# Recognition of Bifidobacterium excisionase by a minibinder

The target is the excisionase of Bifidobacterium, with this sequence: MKDSNERPLPSDVPVEDTLTISEFLHSVHHPQEDMTRATIRFGQYAFNQYRKQYGRPPYTRRINGNGPVKVYLDPIEYIFLCSTYEQWRRRQQGKEHA

The starting design is a minibinder of 91 residues: NLSLREKLENFRKALEQYFGRVEDGKALEVMKAFLDFYLETVENGTATVEGLRRFFESELSKYEFSPKSRRQLFRLFEAIIRFYEELKRAA

Predicted complex (target, then binder):
Amino acid sequence: MKDSNERPLPSDVPVEDTLTISEFLHSVHHPQEDMTRATIRFGQYAFNQYRKQYGRPPYTRRINGNGPVKVYLDPIEYIFLCSTYEQWRRRQQGKEHA
Amino acid sequence: NLSLREKLENFRKALEQYFGRVEDGKALEVMKAFLDFYLETVENGTATVEGLRRFFESELSKYEFSPKSRRQLFRLFEAIIRFYEELKRAA
Repeated sequence: MKDSNERPLPSDVPVEDTLTISEFLHSVHHPQEDMTRATIRFGQYAFNQYRKQYGRPPYTRRINGNGPVKVYLDPIEYIFLCSTYEQWRRRQQGKEHA
Repeated sequence: NLSLREKLENFRKALEQYFGRVEDGKALEVMKAFLDFYLETVENGTATVEGLRRFFESELSKYEFSPKSRRQLFRLFEAIIRFYEELKRAA
């Protein structure tokens, strides 16, 4: 039986070596007025692309007792998010101009 | 079906964006030097895991890094080594 959508962060990975979609979007200076929508929409797009590329869900952890929250590892999965974000941005532009 | 050079150029651009945002120019210099060495040695057929590791560690030794930066650099190194090993199996 496979774990549903939870793959806990390994205990030997410090929390400071991870980021959430929200932290990622802030790090690339996504427009603040679009942050709530992008956290949801890009977050789902990145989740789907991650599973397609790696064949498994991203790691999760609890934040202040809340969770599970998807987290991405620095620096490798941050780099994945960068390329995925650019793809997502281009798709958003294409839809707006179509 | 990107070429090796195209894949590494994309990765270099991602590293430039990443290390530019976290303001770690020394880590970026280490990784740029390593990627150049990796590409050169793979293209001329002289790459070995041991040679790649020695070069990476030599570049790493040029600077002092925090424990976090060292972890990040080694994670990048390991990812590139894994990619090299996959490339060899495909050949």

The site combines a largely nonpolar helical patch of the target (P75, I76, Y78 and I79) with the acidic loop residues E16, D17 and D74, and is bordered by S27, V28 and H29. The binder meets it with helices 1 and 4. All structures and changes in binding described here are computed rather than measured. Each mutant is compared with the current lead, which at first is the starting design, and all replacements are in the binder.

1. R71M/R75L replaces two arginines on helix 4. R71 forms salt bridges with target E16 and D17, while R75 pairs with target D17 and rests against P75. The mutant is predicted to leave the binder less able to bind the target. It cannot be placed reliably, so its contacts are unknown, but losing positive charge beside an acidic loop is a likely cause.

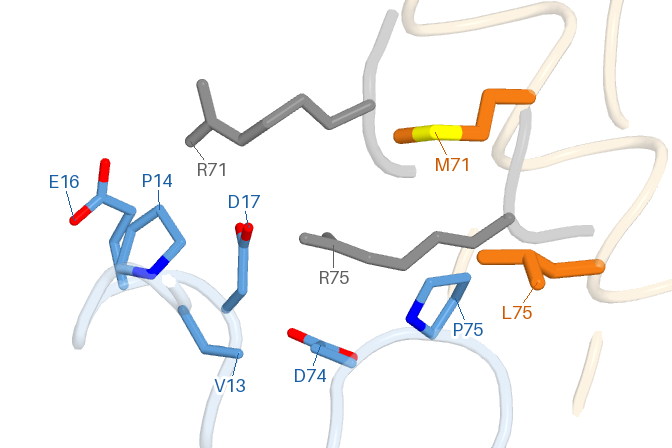
R71M/R75L near target E16, D17 and P75, with old side chains in gray, new ones in orange and target residues in blue. These views use one predicted model apiece and draw its polar contacts as dashes; the text counts only contacts that most of the models share.

2. F11Q/R21H alters helix 1, where F11 lies against target I79 and R21 against target S27. Affinity is estimated to be far lower than that of the current lead. No dependable complex emerges. Glutamine may be too polar a partner for isoleucine, and histidine lacks the reach of arginine, but the effects cannot be separated.

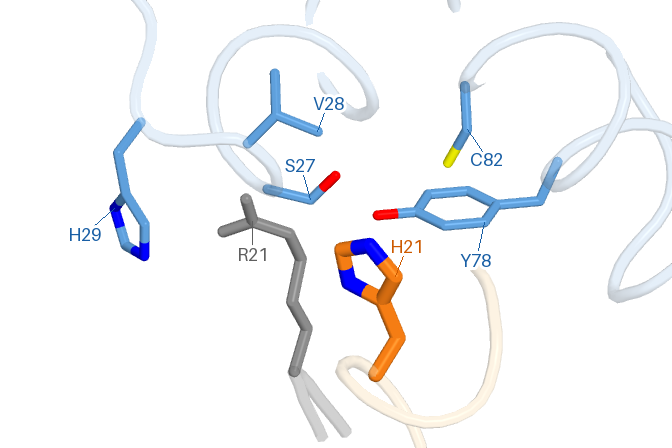
R21H, superimposed on the earlier design's pose, near target S27, V28 and Y78.

3. F11I/Q72E changes F11, the partner of target I79, and Q72, which meets target P75 from helix 4. For binding, the pair is predicted to be strongly detrimental. The bound arrangement is uncertain. Glutamate may be repelled by target D74, and isoleucine may not cover the surface that the aromatic ring does.

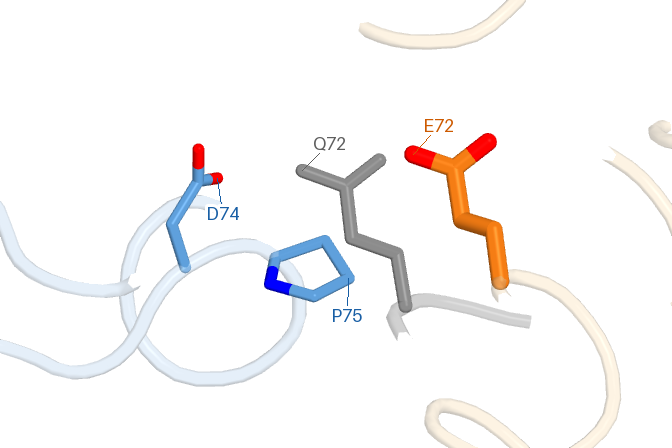
Q72E beside target D74 and P75.

4. R71N/R75Y exchanges the arginines that bridge to the target's E16–D17 loop for neutral residues capable of hydrogen bonding. Per the model, this probably impairs recognition severely. The mutant has no well-defined position on the target, suggesting that polarity alone cannot stand in for the lost charge, although the bulk of tyrosine could also interfere.

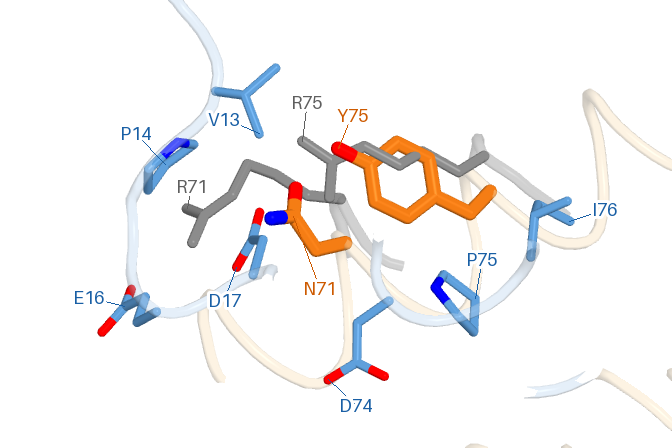
R71N/R75Y, superimposed on the earlier design's pose, near target E16, D17 and P75.

5. L15Y/R71H replaces L15, which grazes target I79 from helix 1, and R71, the partner of target E16 and D17. The mutant is expected to leave the binder much less able to bind. Its contacts cannot be assigned. Histidine, short and mostly uncharged, probably cannot sustain the salt bridges, and tyrosine may crowd position 15.

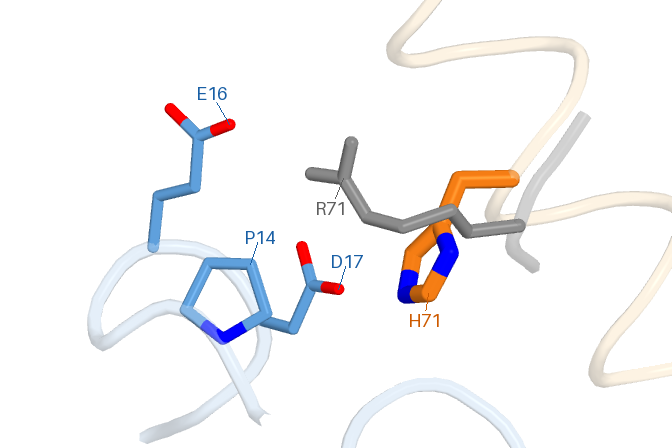
R71H, superimposed on the earlier design's pose, near target P14, E16 and D17.

6. Y18R/L76T involves both helices. On helix 1, Y18 hydrogen-bonds to target D74 and lies against P75 and Y78; on helix 4, L76 covers target P75 and I76. Estimated affinity falls far below that of the current lead. No reliable binding geometry is found, plausibly because both replacements withdraw nonpolar surface from around target P75.

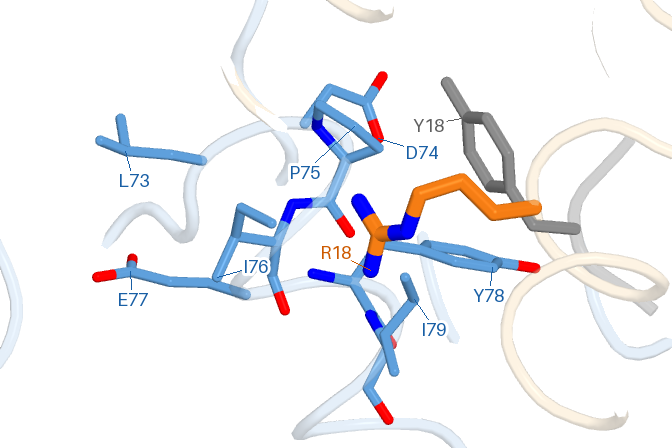
Y18R, superimposed on the earlier design's pose, near target D74, P75 and Y78.

7. N10E/P67E places glutamates on helices 1 and 4, at positions with no persistent target contact. For binding, the pair is predicted to be strongly beneficial, and the mutant becomes the current lead. E10 brushes target S83 and R90, E67 makes no lasting contact, and binder Q17 now meets target Y78. These modest contacts hardly explain so large a gain. Attraction to target R90 may contribute, as may a change in helix 4 on losing proline.

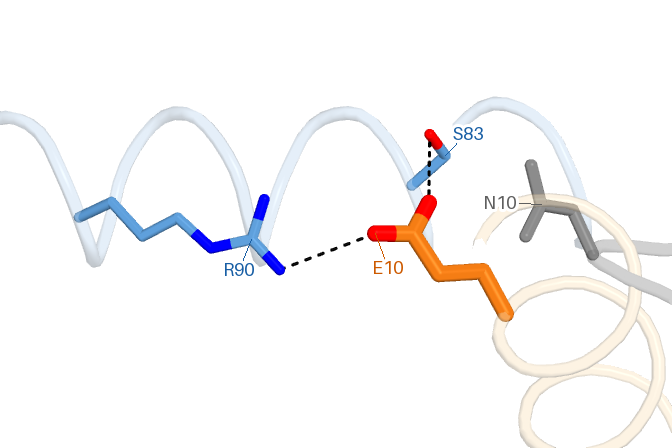
N10E beside target S83 and R90.

8. L15M/I80V changes L15, which now rests on target I79, and I80, a helix 4 residue without sustained target contact. Per the model, it probably impairs recognition greatly. M15 only skims I79, and V80 remains out of contact. Binder F11 also loses target I79, and Q17 loses target Y78. Such spreading losses suggest that these conservative replacements disturb the seating of helix 1.

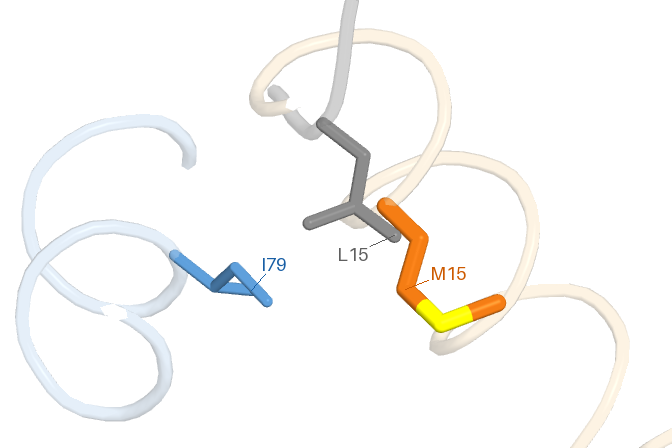
L15M beside target I79.

9. R75K/L76F alters neighbours on helix 4: R75 lies against target D17 in a salt bridge, and L76 now touches target P75 only lightly. The mutant is predicted to leave the binder less able to bind. K75 keeps the salt bridge but not the close packing, and F76 is still marginal against P75. Binder Q17 gains target V28, while Y18 loses its packing against target D74. The larger ring may displace Y18, though its effect is not isolated.

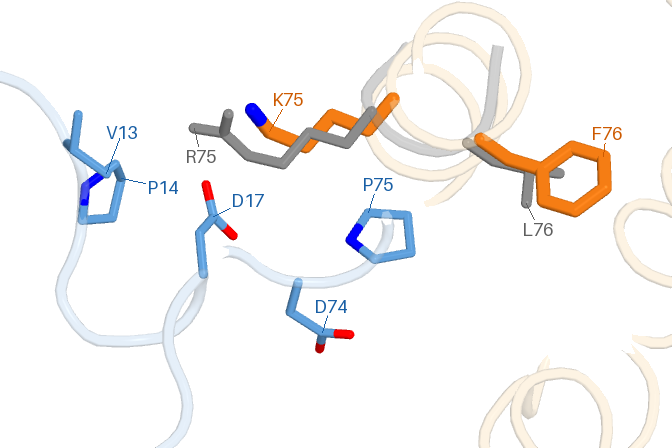
R75K/L76F near target D17, D74 and P75.

10. R75K/R82Y again replaces the arginine paired with target D17, together with R82, which meets target I76 from farther along helix 4. Affinity is estimated to be close to that of the current lead, which is retained. K75 touches D17 without a salt bridge, and Y82 maintains contact with I76. Binder R21 gains target L19, and F83 gains target I76. The added packing may offset the lost ion pair.

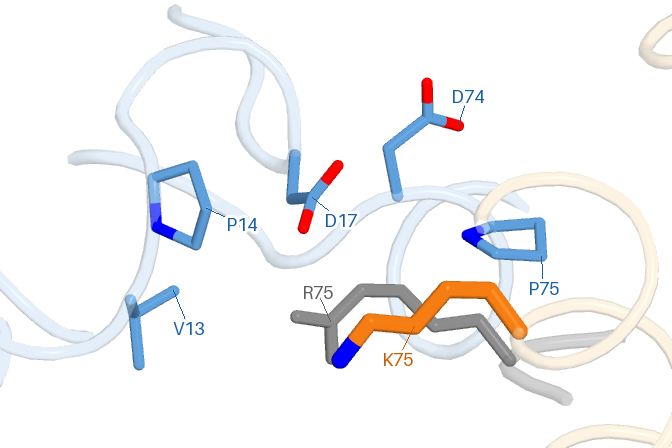
R75K near target P14, D17 and P75.

11. G20E/R75K combines the same replacement opposite target D17 with one at G20, a helix 1 glycine with no regular target contact. For binding, the pair is predicted to be beneficial, and it is carried forward in the current lead. E20 grazes target H29, while K75 leaves D17 for target P75. Since the other R75K mutants bring no gain, G20E is the likelier source, perhaps because glutamate stabilizes a helix better than glycine, but it is not tested alone.

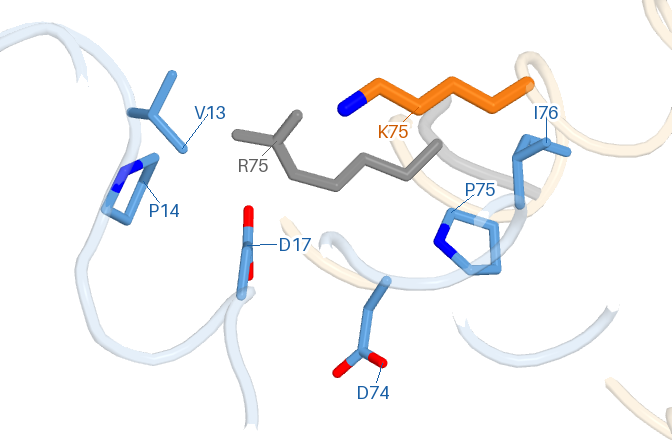
R75K near target D17, P75 and I76.

12. Q17K/K75R replaces Q17, which lies against target V28 and Y78 from helix 1, and restores arginine at K75, which touches target P75. Per the model, it probably leaves recognition intact, and the current lead stands. K17 trades its packing for a salt bridge with target E86. R75 bridges to target D17, hydrogen-bonds to the backbone of D74 and still touches P75. The new polar bonds may only repay the lost packing and the cost of shedding water.

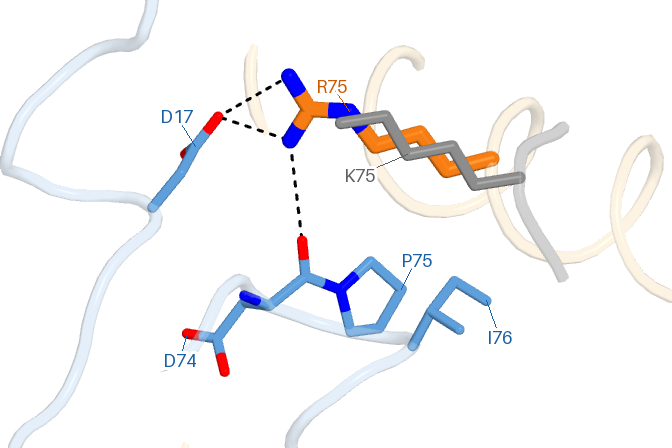
K75R near target D17, D74 and P75.

13. Y18W/R21V alters successive turns of helix 1. Y18 nestles against target D74, P75 and Y78, while R21 touches target S27 and Y78 and forms a salt bridge with D74. The mutant is expected to leave the binder far less able to bind. Its placement is too uncertain to show contacts. Valine cannot supply the salt bridge, and tryptophan may be too large for the space.

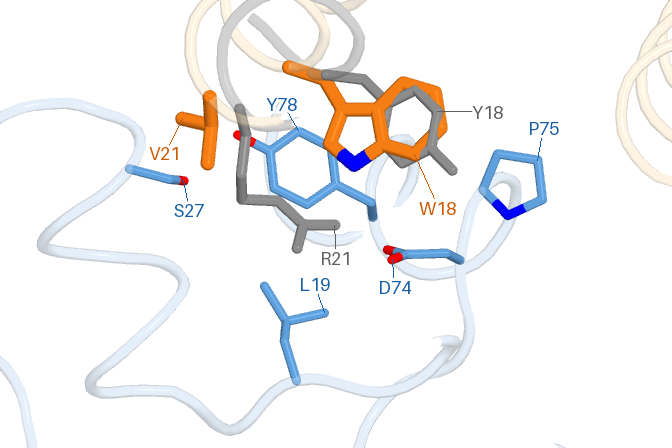
Y18W/R21V, superimposed on the earlier design's pose, near target S27, D74, P75 and Y78.

14. Y18R/L76M replaces the same tyrosine, set against target D74, P75 and Y78, along with L76, which contacts target P75. Affinity is estimated to be much lower than that of the current lead. R18 keeps D74 and Y78 and even forms a salt bridge with D74, but loses P75. M76 retains its contact, while binder Q72 parts from target D74. An ion pair apparently does not make up for the fit of the ring, though methionine may share the cost.

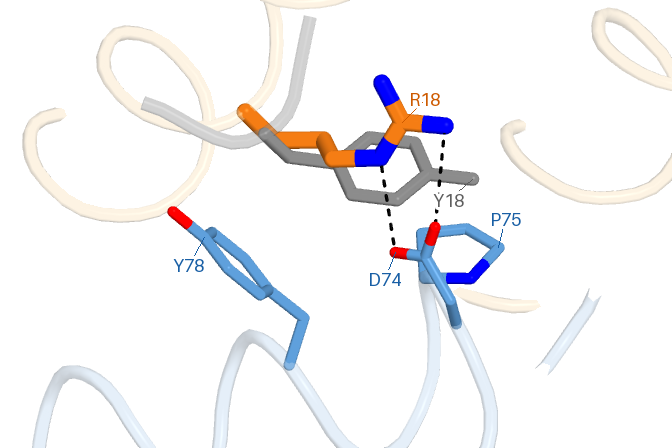
Y18R beside target D74, P75 and Y78.

15. A14L/R21M changes A14, which sits against target I79 and C82 from helix 1, and R21, the partner of target S27, Y78 and D74. For binding, the pair is computed to be highly detrimental. No trustworthy arrangement results. Leucine may overfill a close contact, and methionine, although long, has no charge to offer D74.

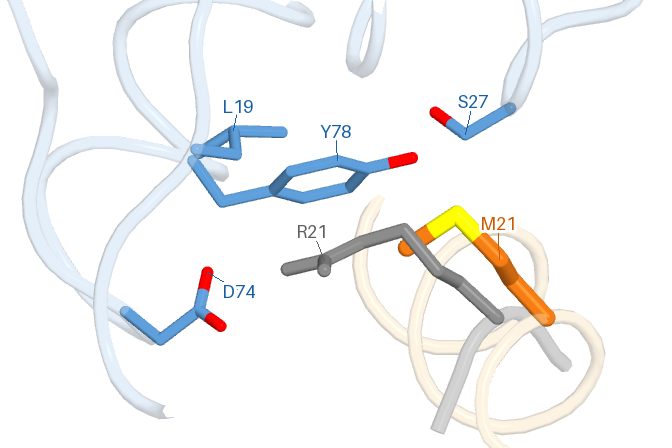
R21M, superimposed on the earlier design's pose, near target L19, S27, D74 and Y78.

16. E20T/K68I alters the rim, where E20 brushes target H29 and K68, on helix 4, just reaches target E16 and D17. Per the model, it probably impairs recognition. Neither new residue stays in contact with the target, and binder Q72 no longer rests against target D74. Weaker attraction to the acidic loop may be responsible, and β-branched residues may also suit these helices less well.

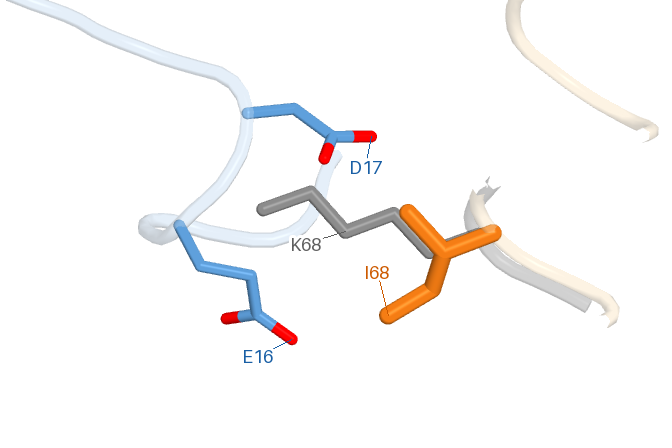
K68I beside target E16 and D17.

The best design is mutant 11, N10E/G20E/P67E/R75K relative to the start. Its interface is modelled with confidence, and it is predicted to bind far better than the starting design.

Its sequence is: NLSLREKLEEFRKALEQYFERVEDGKALEVMKAFLDFYLETVENGTATVEGLRRFFESELSKYEFSEKSRRQLFKLFEAIIRFYEELKRAA

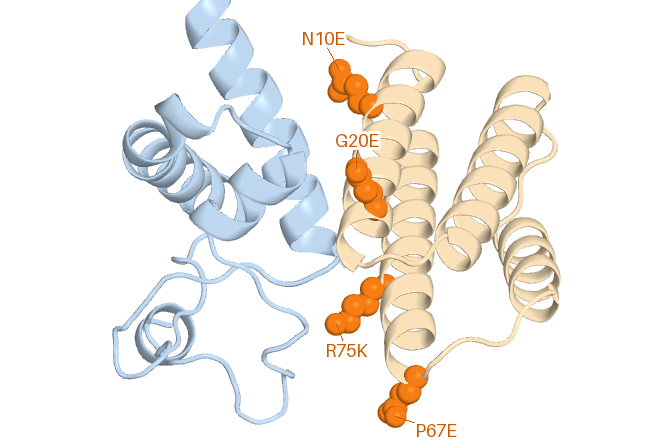
The final complex, with the target in pale blue, the binder in pale orange and the side chains that differ from the start as orange spheres.

The predictions favor a close nonpolar fit to target P75, Y78 and I79, flanked by positive charge, although paired replacements make each position's role an inference. On binder helix 1, this means F11 and L15 near target I79, a small A14 against I79 and C82, and the Y18 ring against D74, P75 and Y78. A long, positive R21 reaches target D74. On helix 4, R71 pairs with target D17, a neutral Q72 hydrogen-bonds to D17 and lies against D74 and P75, and L76 covers P75.

Around this centre, the predictions favor glutamates at binder positions 10, 20 and 67 and lysine at 68, although these make little or no direct contact. Position 75 accepts lysine or arginine, and positions 17 and 82 show some tolerance. The changes to avoid are removing positive charge opposite target E16, D17 and D74, placing an acid at binder position 72, and reshaping the side chains at 11, 14, 15 and 18.